User: A binder for this site has to satisfy the exposed backbone of a strand edge while also fitting a neighbouring surface where aromatic side chains sit among charges of both signs. How does a 64-residue minibinder manage that on a GCN5-related N-acetyltransferase from Parvibaculaceae?

Target: MTAHTQTPALTPATTRAPTAEIASLVHMTGPQSYDYIFGSQSKLEKFIAKAWPMTGTLYSHDATTLVEEIGTIIGIELGYPGKEFYSRRNASLQASIKAAEDGSLTEQDLYGIGDRADKASYLNAWVPEDVYYLMALAVPDTQRGRGIGKHLLASAIDKARADGFRALHLDVLSDNPAIGLYTAMGLTCLAETIAPEPCRDHGIPMEMRMGITL

Starting binder: MDIYIRVVDADSPEEALAIAVELLEGHEGFDPDDPDHRAFFSYDPDDEPEEITPEIIEEVRRER

In silico complex, binder last:
């Protein structure tokens, strides 16, 4: 029963956000998947350091809303129109190339990450062009129970409705407790996808496409 | 590689198949013409999954 007198403000992210904190929050949305794709959280961080300041990647500031408290990021929402998914993925390849060019990642990292990202994409169904896609919603464990995730999701839903999208979609692994929040906010499961090889070999469970009509 | 898609929220088997094909069309790593890539569809959780073949994909596209 901690008194909560004010919800921290949501603000658009900038290129100057601390990318290590961003990478940590991104990682927590799918630890098994990101560890598989990048090989380590450190390599994910090096990739995000390049992708974040670029406009139009899958992991860039222009798609991110922050919740900050006293200079600390305590929540993120990362999302974009479904029609932008493939262009953002292509721009993310360029971020990997930039990381290889300055030695942050090796060329072996670049090829390995690309191969494993391609394989992992079997779990991420196509996002319809007229749908808002919420790619990541994350709150640090120490900030849970303050309604920050609910606030971020409600804001994303309101924005998507105001912009005329027919629905908001997200993908969530079936073992993620965030499903409870999504269900409470009115999202329902639209489809379930499993790829037996990643599940067997890397512990990556079934993924749920959840959505809400707007 | 095989993938299994179960459509959960649809009003008919025909609508469910259309949703599954739409979702599958965006999987960059999936090539329906690659014999090592197979996608399977189900609607009712008790039904046996049915393969989404290139012919089925073409049929769904024609009906859009």
């Amino acid at each position: 029963m901690t008194a909560h007198t004010q919800t921290p403000a949501l603000t658009p992210a900038t290129t100057r956000a601390p990318t290590a904190e961003i990478a940590s929050l991104v990682h927590m949305t799918g630890p098994q998947s990101y560890d598989y794709i990048f090989g380590s959280q450190s390599k994910l961080e090096k990739f995000i350091a390049k992708a974040w300041p670029m406009t139009g990647t899958l992991y860039s500031h222009d798609a991110t809303t922050l919740v900050e408290e006293i200079g600390t990021i305590i929540g993120i929402e990362l999302g974009y129109p479904g029609k932008e998914f493939y262009s953002r993925r292509n721009a993310s390849l360029q971020a990997s190339i930039k990381a290889a060019e300055d030695g942050s990642l090796t060329e072996q990292d670049l090829y390995g990450i690309g191969d494993r990202a391609d394989k992992a994409s079997y779990l991420n169904a196509w996002v319809p062009e007229d749908v808002y896609y919420l790619m990541a919603l994350a709150v640090p464990d120490t900030q849970r129970g303050r309604g920050i995730g609910k606030h971020l999701l409600a804001s994303a839903i309101d924005k998507a409705r105001a912009d005329g999208f027919r629905a908001l979609h997200l993908d969530v692994l079936s073992d993620n407790p965030a499903i409870g929040l999504y269900t409470a906010m009115g999202l329902t499961c639209l489809a379930e996808t499993i790829a037996p090889e990643p599940c067997r070999d890397h512990g990556i469970p079934m993924e749920m496409r959840m959505g809400i009509t707007l | 590689m095989d993938i299994y898609i179960r459509v959960v929220d649809a009003d008919s088997p025909e609508e469910a198949l259309a949703i599954a094909v739409e979702l599958l069309e965006g999987h960059e790593g999936f090539d329906p013409d690659d014999p090592d890539h197979r996608a399977f569809f189900s609607y009712d959780p008790d039904d046996e999954p049915e393969e989404i073949t290139p012919e089925i994909i073409e049929e769904v596209r024609r009906e859009r």

Reply: Every structure and binding effect here is inferred by computation, not measured. The binder's first strand and following loop run along target L190 to I194, while binder L23 to F30 face the region around target R89, Y122 and W126. Residues numbered above 64 always belong to the target. Each step makes replacements in the incumbent, the best design so far.

User: Binder Y4 lies against target I194 and P196, G26 grazes W126, and F30 rests on Y122. Would Y4R, G26S and F30I make a stronger or weaker candidate?

Reply: Far weaker, the prediction suggests. No reliable bound arrangement emerges, and no single replacement can be blamed.

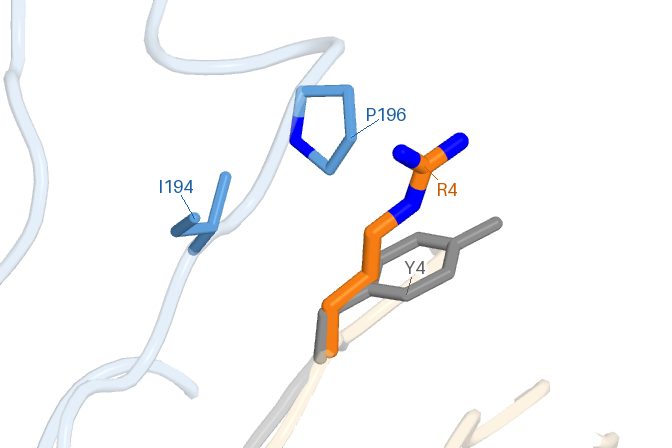
Y4R beside target I194 and P196, with the old side chain gray, the new one orange and target residues blue. Here and below, any dashes link polar atoms that lie close in one sampled model; the text goes by what most predictions agree on, which may be fewer bonds.

User: Binder E50, in a loop, makes no lasting target contact. Does the E50V variant bind more tightly?

Reply: Yes, far more tightly by prediction, and it becomes the incumbent. V50 makes no lasting contact either. Elsewhere, binder I3 gains target T193, and H27 trades hydrogen bonds to the target backbone for one to S121 and packing against K119. The effect may be indirect; the contacts do not explain it.

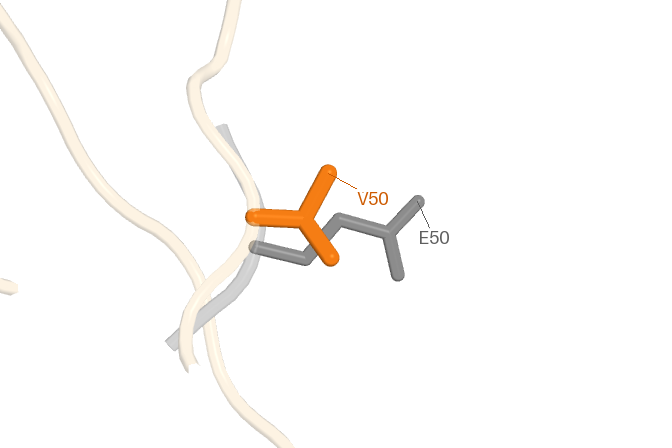
E50V, with no target residue close enough to draw.

User: Binder M1 and D2 only brush the target, while H27 touches K119, S121 and Y122. Could M1I, D2M and H27M cost some grip?

Reply: Yes, the modelled grip loosens. M2 meets target P196, and M27 lies against Y122 and A125 without the S121 hydrogen bond. That loss may matter, though it is not isolated.

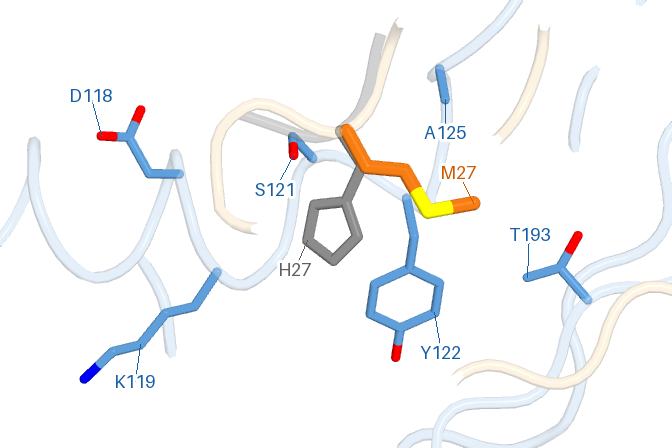
H27M among target D118, K119, S121, Y122, A125 and T193.

User: Binder loop residue G29 shares a backbone hydrogen bond with target D118. Would swapping the incumbent for G29D improve our hit?

Reply: No, a large predicted setback. D29 gains a salt bridge to target R89 and hydrogen bonds to S121 and Y122, but sits near the negative D118, and binder E28 loses contacts. Repulsion and a disturbed loop probably outweigh the gains.

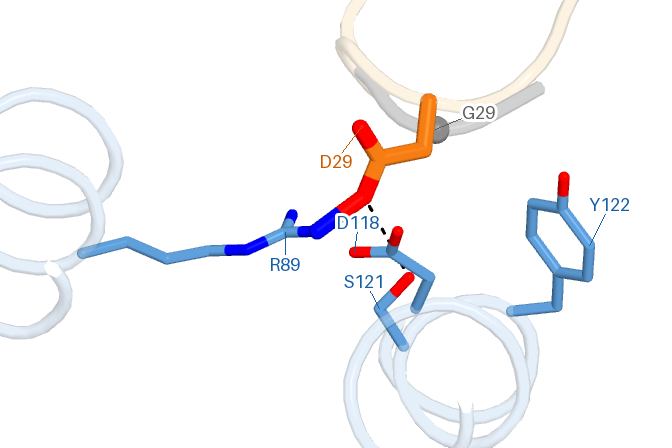
G29D near target R89, D118, S121 and Y122, with the old binder laid onto the new pose.

User: Binder M1 skims target K119, V8 lies against C189, L190 and E192, and H27 bonds to S121. Would M1Q, V8F and H27M give a stronger or weaker candidate?

Reply: Weaker, as computed. Q1 bonds to the backbone of target K119 and F8 adds A191, but M27 again lacks the S121 bond. Two weaker variants share H27M, which casts suspicion on it without proof.

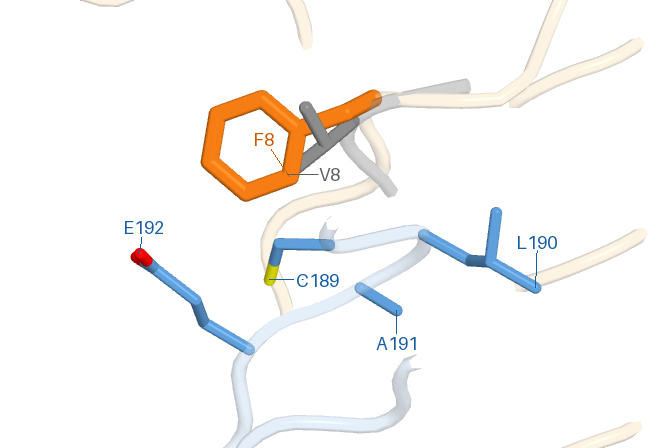
V8F beside target C189, L190, A191 and E192.

User: Binder Y4 covers target I194 and P196, while R6 and E28 form salt bridges with E192 and R89, respectively. With Y4R, R6K and E28H, is binding tighter?

Reply: No; predicted binding is much weaker. K6 keeps its salt bridge, but R4 retains only the backbone bond, and H28 hardly reaches the target. Positions 4 and 28 are the likelier causes.

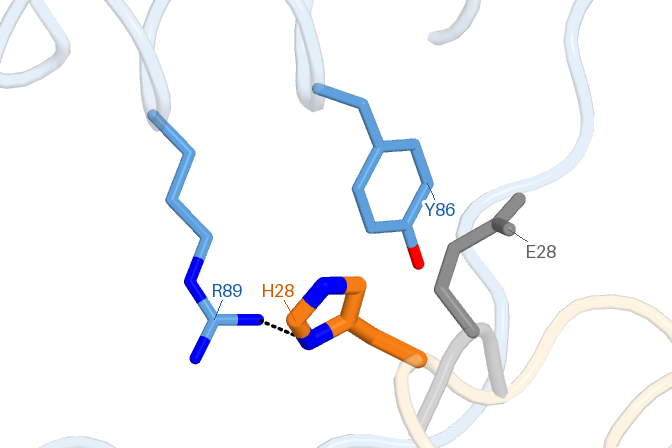
E28H near target Y86 and R89, with the old binder laid onto the new pose.

User: Besides pairing with target R89, binder E28 nestles against D118 and S121. Could E28V alone cost some grip?

Reply: Yes, the computed grip loosens greatly. V28 only grazes those three residues, and binder H27 shifts its contacts. In this setting, valine apparently gives up the salt bridge without keeping the loop seated.

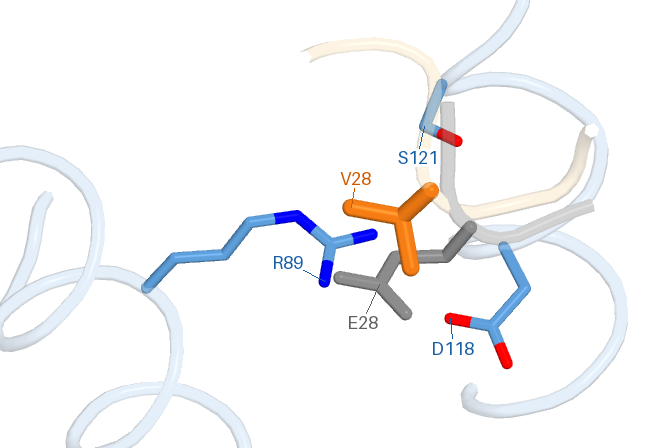
E28V beside target R89, D118 and S121.

User: Binder V8 rests on the target strand around L190, while in the binder's first helix I19 skims target W126 and G26 brushes Y86, S121 and A125. Would adopting V8F, I19A and G26N improve our hit?

Reply: No, the prediction is a large setback, with no dependable placement on the target. Shrinking I19 or enlarging G26 might disturb the helix, but there are no contacts to confirm that, and the three effects cannot be separated.

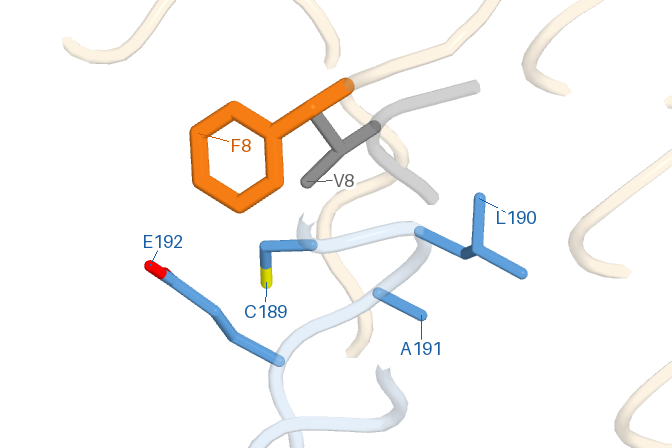
V8F next to target C189, L190, A191 and E192.

User: Binder V8 sits along target C189, L190 and E192, E28 pairs with R89, and G29 bonds to D118. Would V8L, E28V and G29A make a stronger or weaker candidate?

Reply: Stronger, by prediction, and all three join E50V in the incumbent. L8 contacts target L190, A191 and E192. V28 now fits against D118 and S121, its backbone bonding to S121, while A29 meets D118 and K119. Alanine may settle the loop so that valine fits, but no replacement earns separate credit. One that hurts alone can evidently belong to a favorable combination.

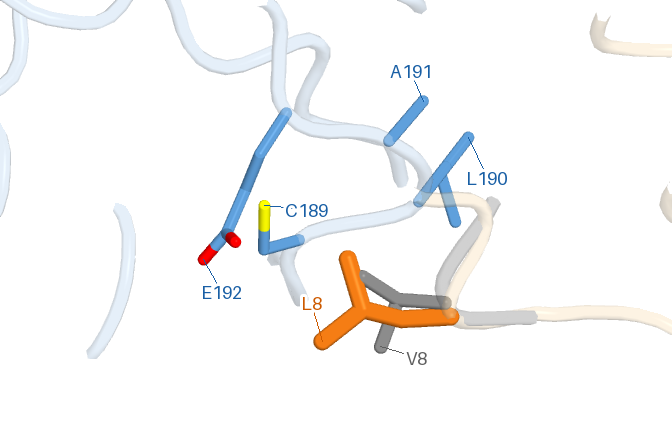
V8L beside target C189, L190, A191 and E192.

User: Binder V28 leans on target D118 and S121. Does the V28R variant bind more tightly than the incumbent?

Reply: No, modelled binding is essentially unchanged, so valine stays. R28 keeps those contacts and adds a salt bridge with target D118, but it also brings its positive charge close to R89. Attraction and repulsion may roughly cancel.

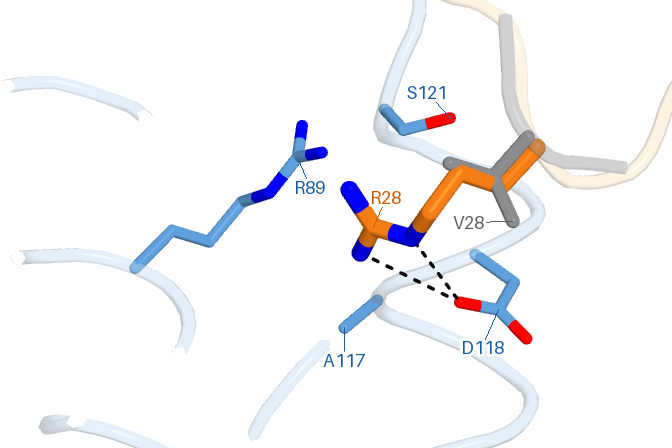
V28R among target R89, A117, D118 and S121.

User: Binder Y4 pairs its backbone with target I194 and lies against P196. Could Y4Q cost the binder some grip?

Reply: Yes, the predicted grip loosens sharply. Q4 keeps the backbone bond but loses target P196, and the neighbouring binder I3 loses T193. Aromatic rings stack well on proline, and a flexible polar side chain is probably a poor substitute. That fits the earlier variants containing Y4R too.

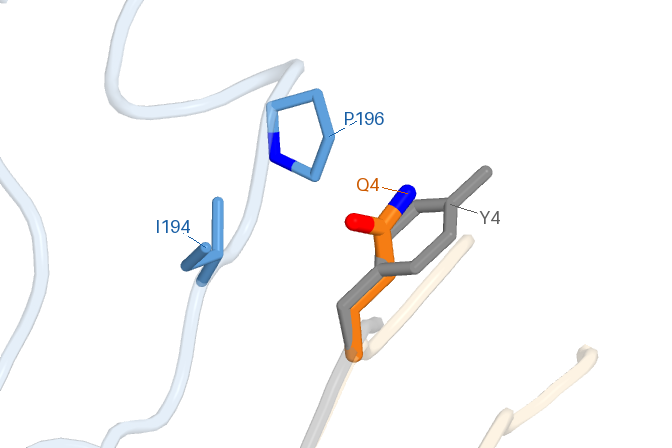
Y4Q beside target I194 and P196.

User: Binder D2, near the start of the first strand, also touches target P196. Would swapping the incumbent for D2S improve our hit?

Reply: No, it is computed to be a lateral change, and aspartate stays. S2 still touches target P196, which suggests that this contact does not depend on a negative charge.

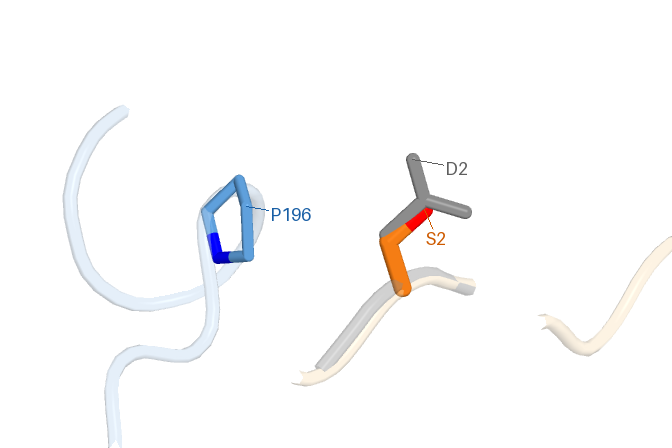
D2S beside target P196.

User: What about a ring at that same contact between binder D2 and target P196? Would D2F be a stronger or weaker candidate?

Reply: Neither; it seems equivalent in the prediction, and the incumbent stands. F2 rests on target P196, while binder I3 loses Y122 and T193. With acidic, small polar and aromatic side chains faring alike, position 2 looks permissive.

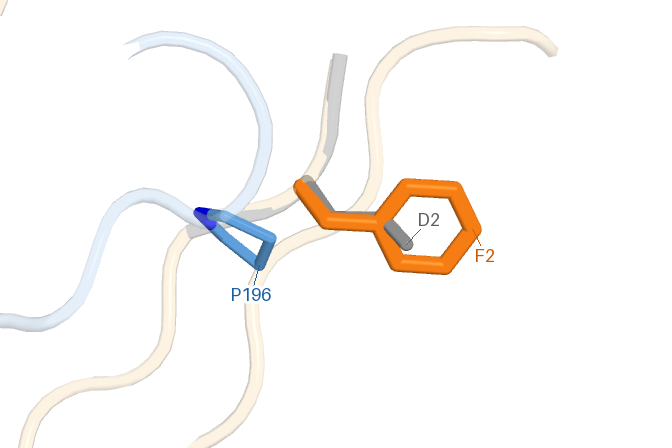
D2F beside target P196.

User: Binder I5 hardly reaches target E192 and T193, D9 pairs its backbone with L190, and A29 sits against D118 and K119. With I5M, D9E and A29L, is binding tighter?

Reply: No; binding is expected to be far weaker. M5 remains marginal, and E9 gains a hydrogen bond to target T188 but loses the backbone bond to L190. L29 touches D118 and Y122, while binder L23 loses W126 and H27 loses K119. Leucine may crowd the loop, though the disrupted backbone pairing could matter as much.

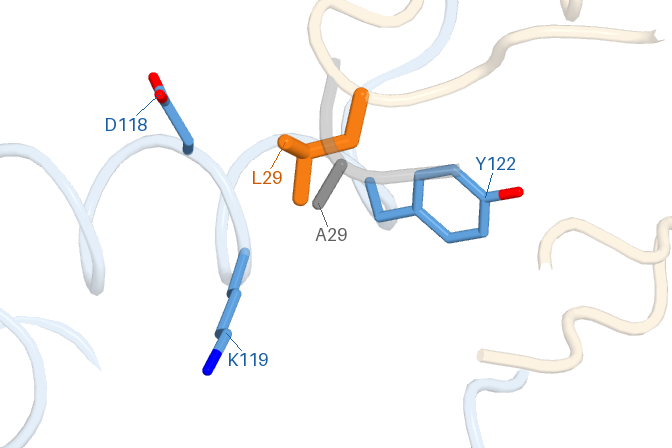
A29L among target D118, K119 and Y122.

User: Binder R6, in the first strand, holds target E192 through both a backbone hydrogen bond and a salt bridge. Could R6P cost some grip?

Reply: Yes, the modelled grip loosens greatly, and no convincing complex remains. Proline has neither a backbone amide hydrogen nor a charge, and its ring suits a paired strand poorly. It probably breaks the strand pairing along with the salt bridge.

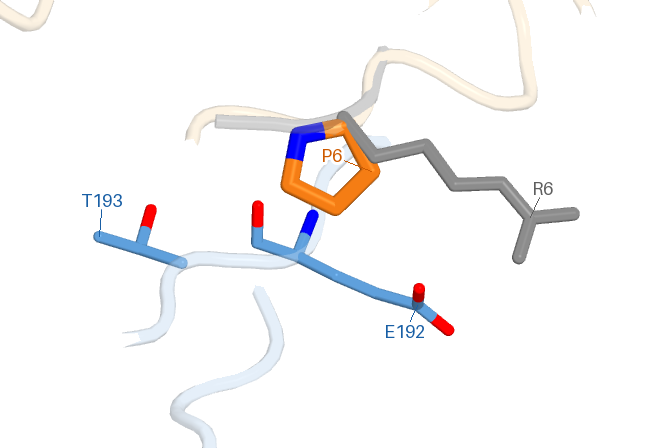
R6P near target E192 and T193, with the variant laid onto the earlier design's pose.

User: Binder G26, at the end of the first helix, only grazes target R89, S121 and A125. Would moving to G26F improve our hit?

Reply: No, a predicted setback. F26 reaches target Y86, A125 and W126, so the added contacts do not explain the result. Glycine may permit a backbone turn at the helix end that phenylalanine resists.

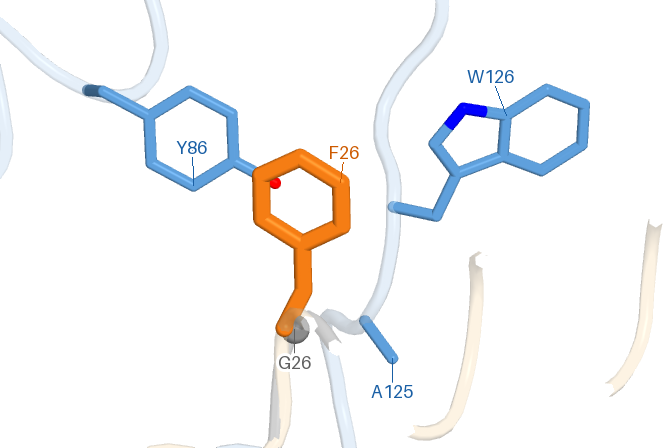
G26F among target Y86, A125 and W126.

User: Binder L23, in the same helix, lies against target W126. Would L23E be a stronger or weaker candidate?

Reply: Far weaker, as computed, with no trustworthy bound arrangement. Leucine offers the tryptophan ring a nonpolar surface, whereas glutamate would probably have to shed water from its charge to occupy the same place.

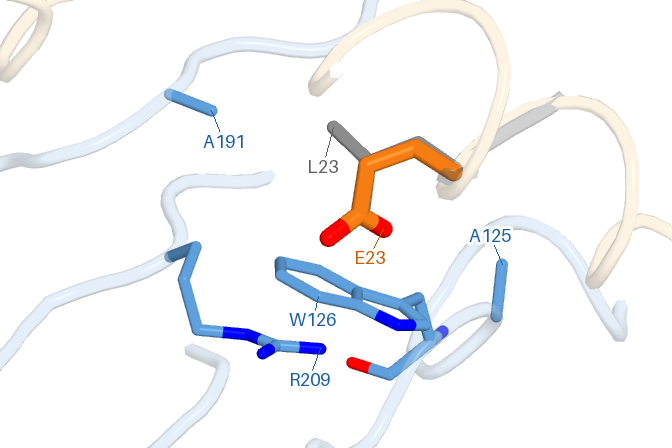
L23E near target A125, W126, A191 and R209, with the variant laid onto the earlier design's pose.

User: Binder Y4 covers target P196, while binder E22 and L23 both touch W126, with E22 also hydrogen bonding to it. Does a variant with Y4V, E22W and L23S bind more tightly?

Reply: No; predicted binding is much weaker, and the binder cannot be placed reliably. The replacements remove both the ring at position 4 and the nonpolar side chain at 23. Either loss could suffice, judging by Y4Q and L23E, and the effect of E22W remains unknown.

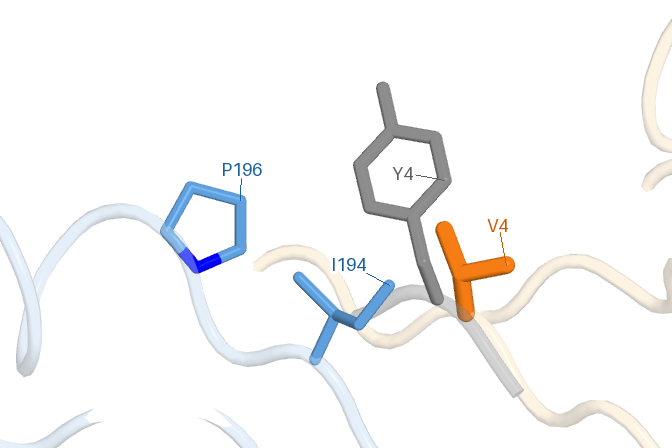
Y4V beside target I194 and P196.

User: Which design comes out best overall?

Reply: The incumbent carrying V8L, E28V, G29A and E50V. It is predicted to be far better than the starting binder, and its interface is modelled with confidence.

Final binder: MDIYIRVLDADSPEEALAIAVELLEGHVAFDPDDPDHRAFFSYDPDDEPVEITPEIIEEVRRER

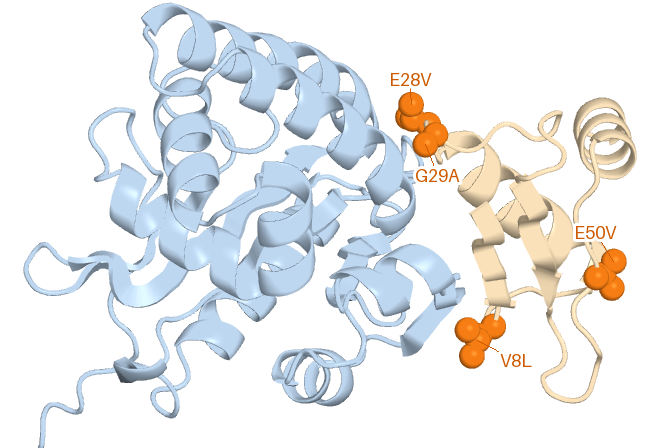
The whole final complex, with the target pale blue, the binder pale orange and side chains that differ from the start as orange spheres.

User: What does this target want from a binder?

Reply: Along the strand edge, the predictions favor backbone pairing from binder positions 4, 6, 8 and 9 to target I194, E192 and L190. They favor tyrosine at 4 against P196, a positive side chain at 6 facing E192, and an aliphatic one at 8. On the neighbouring surface, they favor leucine at 23 against W126 and probably histidine at 27 for its hydrogen bond to S121.

Positions 28 and 29 seem best chosen together: glutamate is preferred to valine beside G29, while valine or arginine serves in the design with A29 and L8. Valine at 50 is strongly favored without any lasting target contact, and position 2 tolerates variety. The predictions argue against proline in the paired strand, losing the ring at 4, acidic residues at 23 or 29, and bulk at 26 and possibly 29.